# Substitutions in a minibinder against a DUF2489 domain-containing protein

The target was a DUF2489 domain-containing protein from Vibrionaceae.

Target sequence: MFENLYPFIGVVIGALLAGGFQYLNTKKQLQNDIQKLRTQIIADKKKSSYELKSKYLLEWLPELIYLADPEAHAKFDYQKTLQLVHKIQLILNPEQCRLEAELNNAVSNLASLIQSAICDKPDNYHLLGGQDIVIKAGRNVLKKFS

Starting binder sequence: DEVRVYPFKYPGRPPLLVVYYSGDGVRWFYHNELRDFELSEENAKRRAREILREELGRDFEVEVA

Backbone model:
């Protein structure tokens, strides 16, 4: 009577082992798919952040260069210069990116040159150098973000 | 430490070298060169090393920006 049950026990054990292996493989495949999706979401978020930063830099950097142009103004506006420099520096990540650190330092340098031009004898020659350094550093950051 | 030199030539003006130092703080050195100074990569690097030795008392490897 019990001899007829042994073949069924073997089939049941085989099905449980096959089911267990299929479950483990499906779980591993699902984990891999979740990891790929997570990586894609992080990459898309980073790209969207770079696009937003580029939009602001393309707006603010030309305005900063204009504020530094001695032929465009009878007087420099240092308060507006500082506001703009702080806006630019807020969206930069100088501790995690060398190019963003260079731009961060370049805009600070240009603000110092403008301050010196207001308080002391202006040196348009150094202002041209400061502007060109900001332009060069800005292009490098925009290229990184694209 | 990170050091760069920015060589500039503007019409009717002597060459301008701007030396950027980033290490223990950030320093910018503005140096108006003589009119006959040839603005080549080699000369800019050499002159920047001289400027940094005078200003910071150290020798540096300089990149041209």
């Amino acid at each position: 009577m019990f001899e007829n049950l042994y073949p069924f026990i073997g089939v049941v054990i085989g099905a449980l082992l096959a089911g267990g292996f299929q479950y483990l493989n499906t779980k591993k495949q699902l984990q891999n798919d979740i990891q790929k999706l997570r990586t894609q979401i992080i990459a898309d978020k980073k790209k969207s952040s770079y696009e937003l930063k580029s939009k602001y830099l393309l707006e603010w950097l030309p305005e900063l260069i204009y504020l530094a142009d001695p032929e465009a103004h009878a007087k420099f506006d240092y308060q507006k210069t500082l506001q703009l420099v702080h806006k630019i520096q807020l969206i930069l990540n100088p501790e995690q990116c060398r190019l963003e650190a260079e731009l961060n330092n370049a805009v600070s340098n240009l603000a110092s040159l403008i301050q010196s031009a207001i308080c002391d004898k202006p040196d348009n020659y150094h202002l041209l150098g400061g502007q060109d350094i900001v332009i060069k550093a800005g292009r490098n950051v925009l290229k990184k973000f694209s | 430490d990170e050091v760069r030199v920015y060589p500039f030539k503007y019409p009717g003006r002597p060459p301008l070298l701007v030396v950027y130092y980033s290490g223990d703080g950030v320093r910018w050195f503005y140096h108006n060169e003589l009119r006959d100074f040839e603005l080549s990569e080699e000369n800019a690097k050499r002159r920047a090393r001289e400027i940094l030795r005078e200003e910071l008392g150290r020798d540096f490897e300089v990149e041209v920006a």

All structures and binding outcomes described here were computed by a model, and none was measured.

## V18Q and Y30S

The first variant changed two binder residues: V18 in the second strand, which rested against target I133, and Y30 in the third, which hydrogen-bonded to target N109 and lay against L113 and H126. Predicted affinity decreased sharply relative to the starting design, which remained the incumbent.

The model could not place this variant reliably. Both substitutions gave up nonpolar contact surface for polar groups, so either may have been responsible.

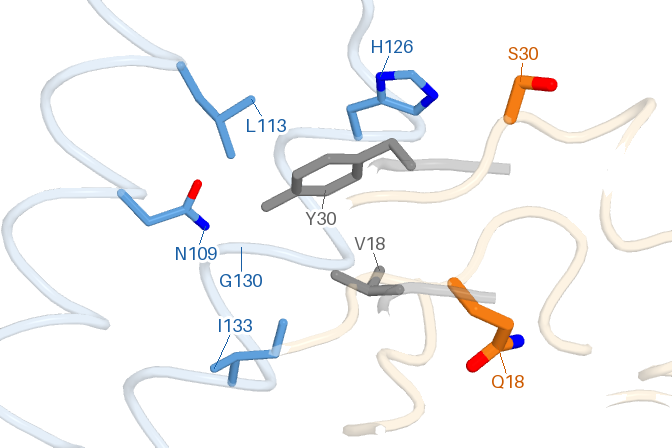
V18Q and Y30S, overlaid on the starting pose near target N109, L113, H126 and I133, with old side chains gray, new ones orange and target residues blue. These views use one predicted model apiece and draw its polar contacts as dashes; the text goes by what most predictions agree on, which may be fewer bonds.

## L16F and L34P

Binder L16, in the second strand, touched target Y125 and hydrogen-bonded to it through the backbone, while binder loop residue L34 had no steady contact. With L16F and L34P, the binder was predicted to hold the target more firmly, and this variant became the incumbent.

F16 reached across target Y125, H126 and G129. Its backbone hydrogen bond disappeared, as did binder N32's packing against Y125 and a backbone hydrogen bond from binder A65 to target K136. The broader ring plausibly outweighed these losses, although proline may also have helped by stiffening its loop.

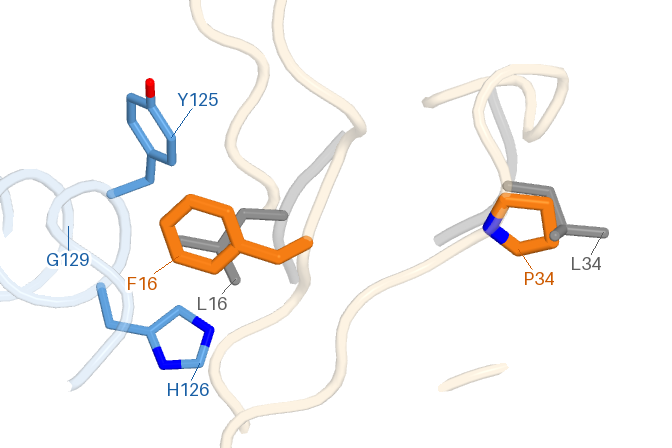
L16F and L34P, with target Y125, H126 and G129.

## W28H

Binder W28, in the third strand, spread its indole over target N105, A106, N109 and I133. When histidine took its place, predicted binding suffered badly, and the incumbent stood.

No dependable pose emerged. Histidine is aromatic but smaller and more polar, and it probably could not cover the same stretch of helical surface.

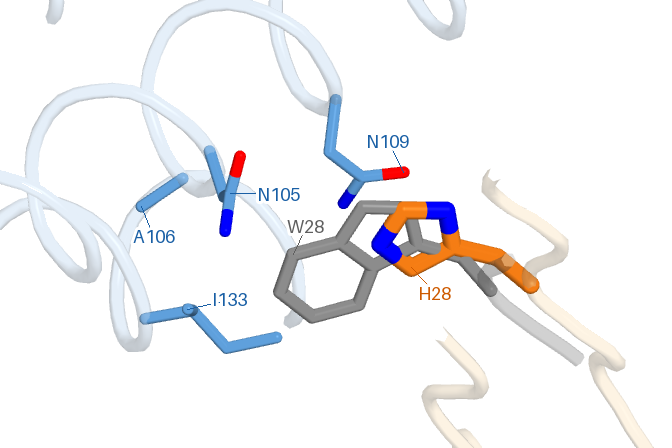
W28H beside target N105, A106, N109 and I133.

## V26A and W28Y

This variant put tyrosine at the same position and shortened nearby binder V26, which leaned on target N105. Once V26A and W28Y were made, the modelled interaction was severely undermined, and neither was kept.

The binder's placement became uncertain. Both substitutions reduced the bulk available to cover target N105, a likely cost that could not be divided between them.

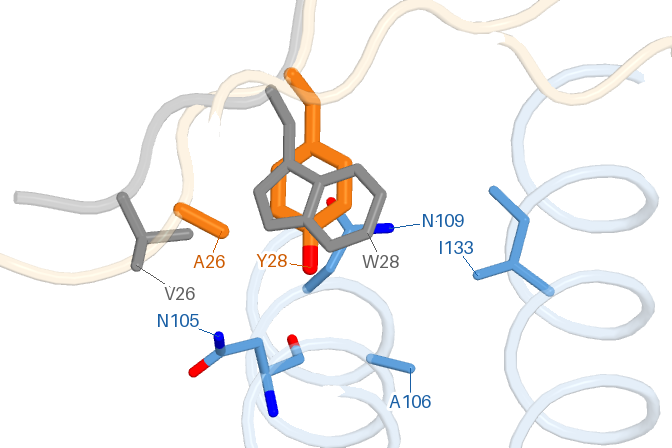
V26A and W28Y on the incumbent's pose, with target N105, A106, N109 and I133.

## A44V

A44 sat in the binder's helix and made no lasting contact with the target. Per the model, A44V probably boosted affinity, and it joined L16F and L34P in the incumbent.

Valine made no lasting contact either, so the interface did not explain the gain. The larger side chain may have improved packing within the binder itself.

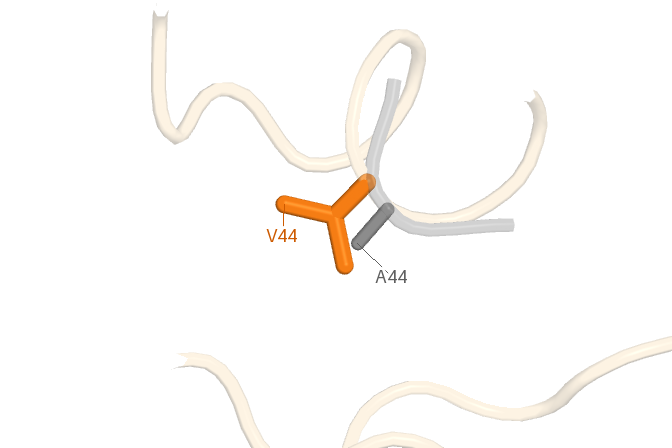
A44V, with no target residue close enough to be drawn.

## V18E and Y20D

Two acidic residues entered the binder's second strand, where V18 had touched target I133 and Y20 had hydrogen-bonded to target N105. Computed affinity fell far below that of the incumbent, which was retained.

The model found no convincing arrangement. Burying a carboxylate beside isoleucine would be costly, and aspartate may have been too short to replace the tyrosine's hydrogen bond.

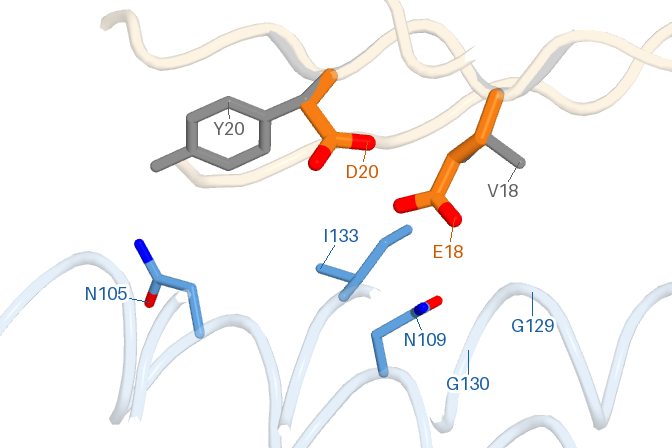
V18E and Y20D on the incumbent's pose, with target N105, N109, G129, G130 and I133.

## N32P

Binder N32, in the third strand, formed a hydrogen bond with target H126. With N32P, the binder was expected to hold the target much less firmly, so asparagine stayed.

There was no trustworthy pose to inspect. Proline lacks both asparagine's side-chain amide and a backbone NH, so it could have removed the bond to H126 and distorted the strand as well.

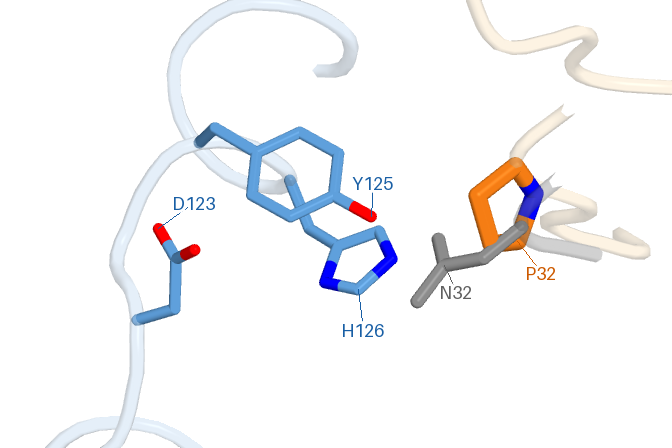
N32P near target D123, Y125 and H126.

## Y6M and W28N

Binder Y6, in the first strand, shared target I133 with binder W28, which also covered target N105, A106 and N109. Under Y6M and W28N, modelled binding suffered heavily, and the pair was discarded.

M6 still touched I133, but N28 reached only N109. The pose shifted, and binder Y20 lost its hydrogen bond to target N105. Loss of the indole seemed the likelier cause, given the result for W28H alone.

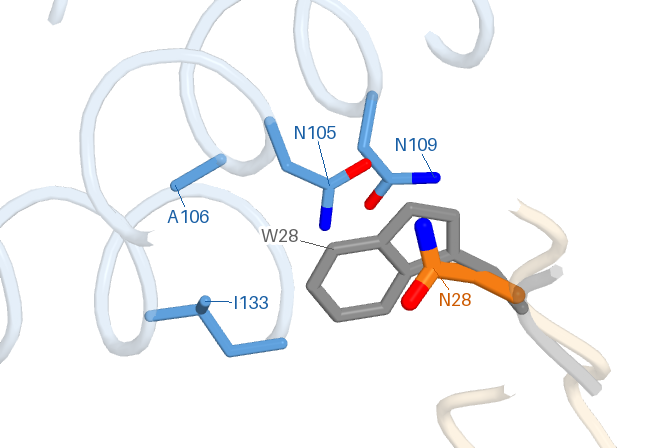
W28N with target N105, A106, N109 and I133.

## E2Q and Y30L

E2, in the binder's first strand, formed a salt bridge with target R98 while lying near the like charge of target E102. Binder Y30 engaged target N109, L113 and H126. Once E2Q and Y30L were made, the predicted interaction was greatly weakened, leaving the incumbent unchanged.

The variant could not be positioned with confidence. Glutamine cannot form a salt bridge and leucine has no hydroxyl to offer N109, so either loss may have mattered.

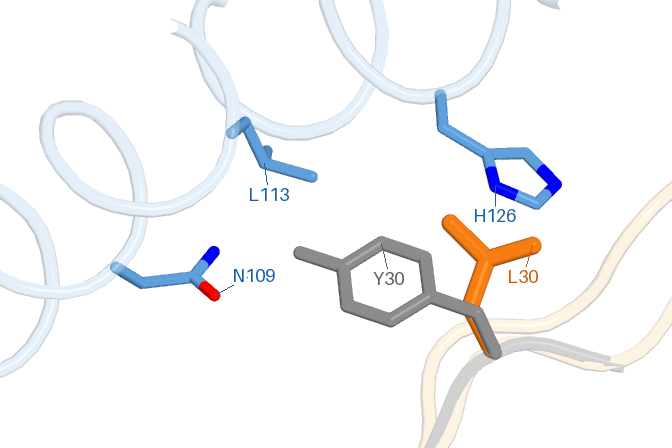
Y30L on the incumbent's pose, with target N109, L113 and H126.

## F8Y and Y10I

Binder F8, in the first strand, lay over target G129, D132 and I133. In the following loop, Y10 touched target Y125 and L128 and hydrogen-bonded to D132 and the backbone of L128 and G129. Per the model, F8Y with Y10I probably lowered affinity a great deal, and both were dropped.

No reliable complex was obtained. Isoleucine could not supply tyrosine's side-chain hydrogen bonds, and the added hydroxyl at position 8 may have crowded a close fit.

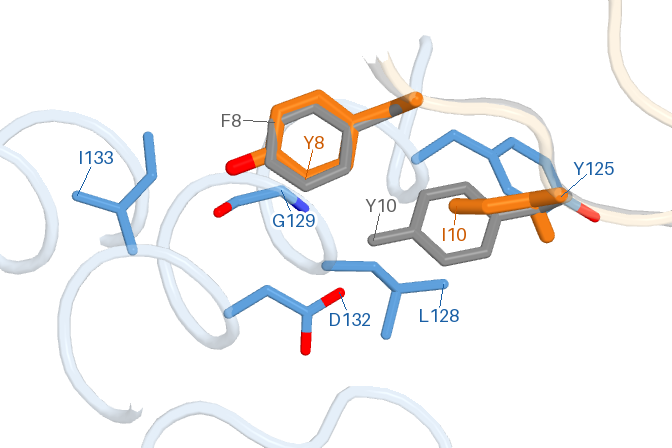
F8Y and Y10I on the incumbent's pose, with target Y125, L128, G129, D132 and I133.

## F16L and S40T

This variant restored leucine at binder position 16, where phenylalanine covered target Y125, H126 and G129. It also changed binder S40, a loop residue without steady target contact, to threonine. Predicted affinity decreased steeply, and the incumbent held.

L16 regained its backbone hydrogen bond to Y125 and touched Y125 and H126, but missed G129. Binder N32 traded its hydrogen bond to H126 for packing against Y125. Because T40 stayed out of contact, the result pointed toward a benefit from phenylalanine, without isolating it.

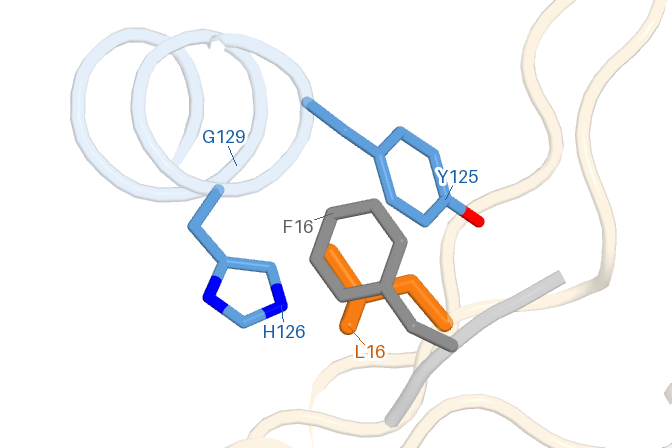
F16L beside target Y125, H126 and G129.

## V18I

This substitution added just one methylene group to binder V18, which sat against target I133. With V18I, the binder held the target far less firmly in the model, and valine was retained.

The pose was too uncertain for contacts to explain the loss. Since the side chain remained nonpolar and branched, a tight limit on size was the simplest inference: even a conservative substitution needs room.

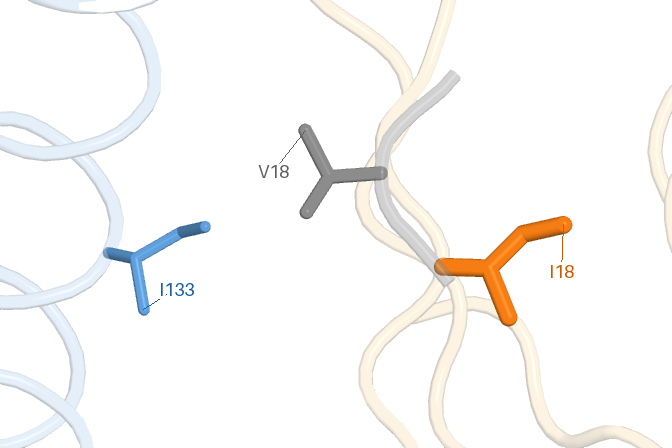
V18I on the incumbent's pose, with target I133.

## S22V and H31K

S22, in the binder's second strand, only grazed target N105, and H31, in its third, had no persistent contact. With S22V and H31K together, predicted binding improved, and both passed into the incumbent.

V22 still just brushed N105, and K31 found no steady partner. Elsewhere, binder Y10 gained packing against target G129, and binder Y20 against target N105. Valine favors strands and may have steadied the sheet, but the separate effects of the two substitutions were unknown.

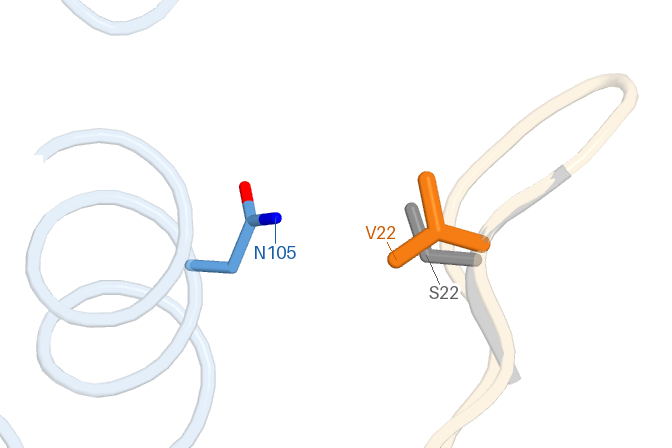
S22V near target N105.

## R4D

Binder R4, in the first strand, formed a salt bridge with target E102 and lay close to the positive charge of target R98. Once R4D reversed its charge, the predicted interaction was preserved at about the incumbent's level, and the substitution was not adopted.

D4 lost the salt bridge and sat near the like charge of E102, but the repulsion from R98 was gone. Beside this pair of opposite target charges, the effects may have roughly cancelled.

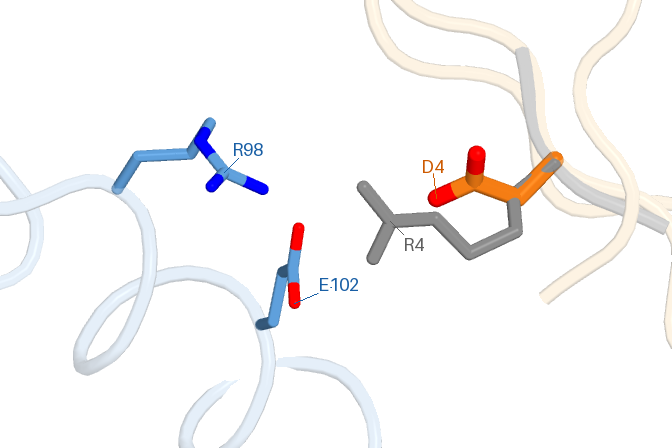
R4D with target R98 and E102.

## E2D and R13W

Binder E2 both packed against target R98 and formed a salt bridge with it, while binder loop residue R13 rested on target Y125. Per the model, E2D with R13W probably lowered affinity severely, and the incumbent remained.

The model settled on no clear pose. Aspartate may have fallen short of R98, or the rigid indole may have fitted poorly beside Y125.

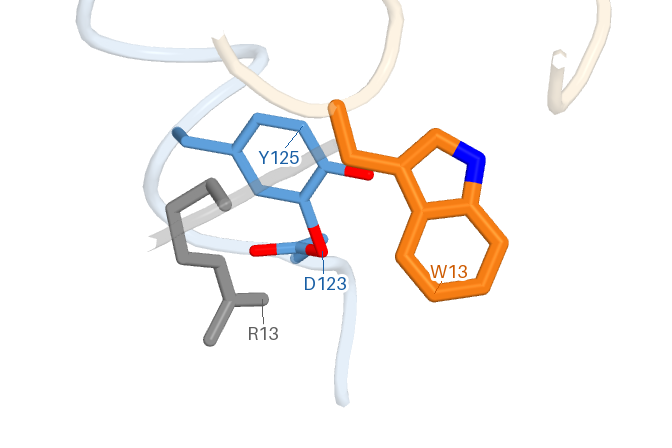
R13W on the incumbent's pose, with target D123 and Y125.

## R13K and W28Q

Here lysine replaced binder R13, which touched target Y125, and glutamine replaced binder W28, which spanned target N105, A106, N109 and I133. Computed affinity decreased greatly relative to the incumbent, and neither was carried forward.

K13 kept the Y125 contact. Q28 hydrogen-bonded to N105 and touched N109 but no longer reached A106 or I133, and binder Y10 lost its bond to the backbone of target G129. A new hydrogen bond apparently could not replace the indole's nonpolar coverage, though K13 may have shared the cost.

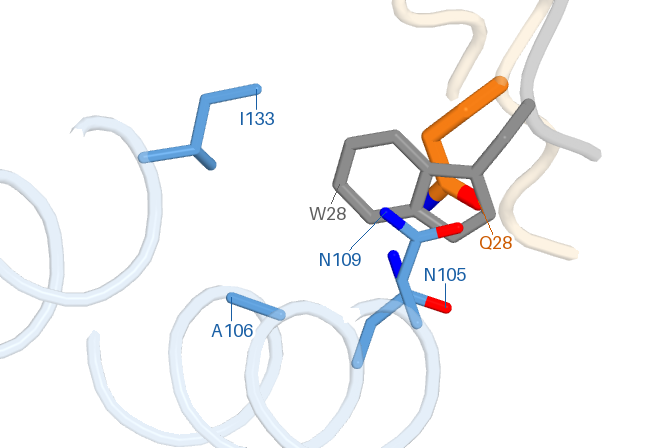
W28Q beside target N105, A106, N109 and I133.

## V26E

Binder V26 offered target N105 a small nonpolar surface from the third strand. With V26E, the binder was predicted to hold the target much less firmly, so valine stayed.

E26 still lay against N105, and the contacts gave no explanation. Possible costs included partly burying an unpaired charge and losing valine's preference for strands.

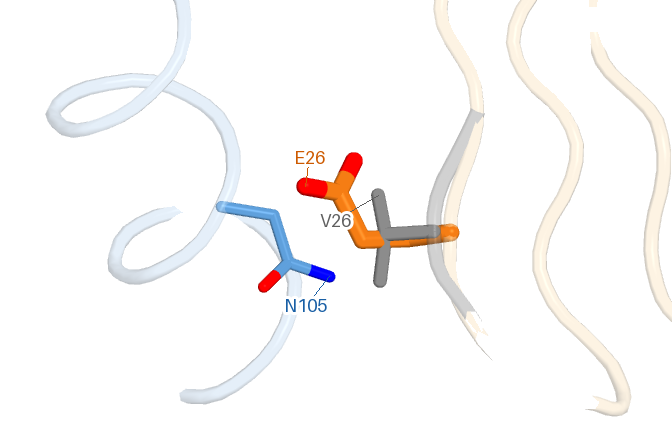
V26E next to target N105.

## E2K and Y30H

This variant reversed the charge of binder E2, the partner of target R98, and put histidine in place of binder Y30, which met target N109, L113 and H126. Modelled binding suffered greatly, and the incumbent was unchanged.

No secure placement was found. Lysine might have been repelled by R98, while histidine might have been too small to span the tyrosine's partners.

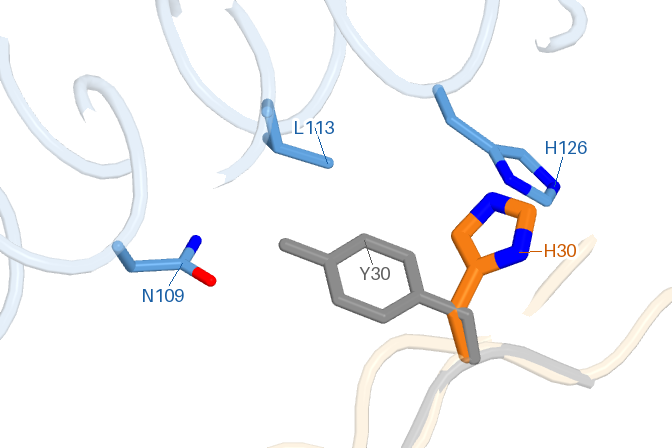
Y30H on the incumbent's pose, with target N109, L113 and H126.

## N32R

In the incumbent, binder N32 hydrogen-bonded to target Y125 and H126. Once N32R was made, the predicted interaction was strongly undermined, and the variant was set aside.

R32 formed a salt bridge with target D123, and both hydrogen-bonded to and packed against Y125. Binder R4 and Y6 also gained contacts with target E102. However, H126 lost its hydrogen bond from position 32 and its packing with binder F16. As with N32P, engagement of H126 may have been what mattered, and added contacts did not compensate.

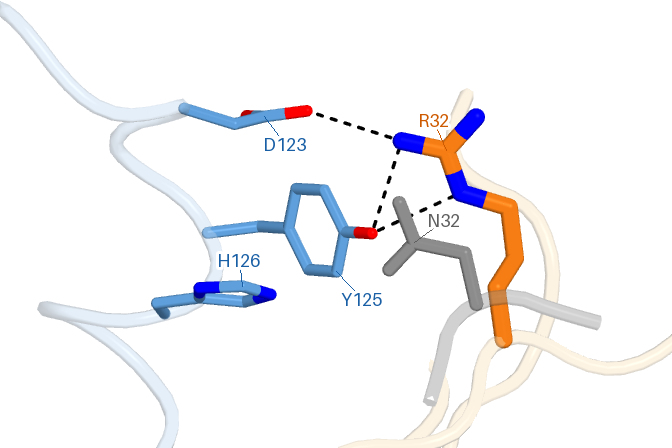
N32R with target D123, Y125 and H126.

## The design carrying L16F, S22V, H31K, L34P and A44V

The best design overall combined these five substitutions. It was predicted to bind far better than the starting design, with a confidently modelled interface.

Final binder sequence: DEVRVYPFKYPGRPPFLVVYYVGDGVRWFYKNEPRDFELSEENVKRRAREILREELGRDFEVEVA

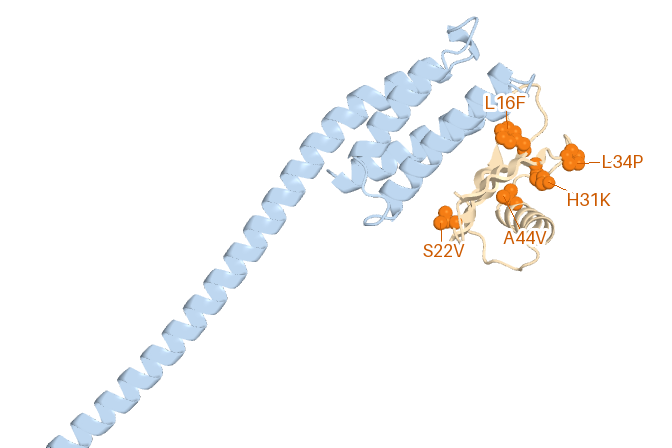
The whole final complex, with the target pale blue, the binder pale orange and side chains that differ from the start as orange spheres.

## What this target wants from a binder

The predictions favored a binder sheet that laid aromatic side chains across the target's helices. Binder W28, over target N105, A106, N109 and I133, had the most support, as every variant replacing it fared far worse. Phenylalanine appeared preferable to leucine at binder position 16, against target Y125, H126 and G129. Binder Y6, F8, Y10, Y20 and Y30 completed the aromatic face, and E2 paired with target R98, although these were changed only alongside other residues.

Among the rings, the predictions favored compact binder residues: valine at 18 against target I133, valine at 26 against target N105, and asparagine at 32 to hydrogen-bond with target Y125 and H126. They argued against smaller or more polar residues at 28, extra bulk at 18, an acid at 26, and proline or arginine at 32. Position 4 tolerated a charge reversal. Apart from L16F, the retained substitutions had little or no target contact, suggesting that the model favored preserving the central contacts while adjusting the scaffold around them.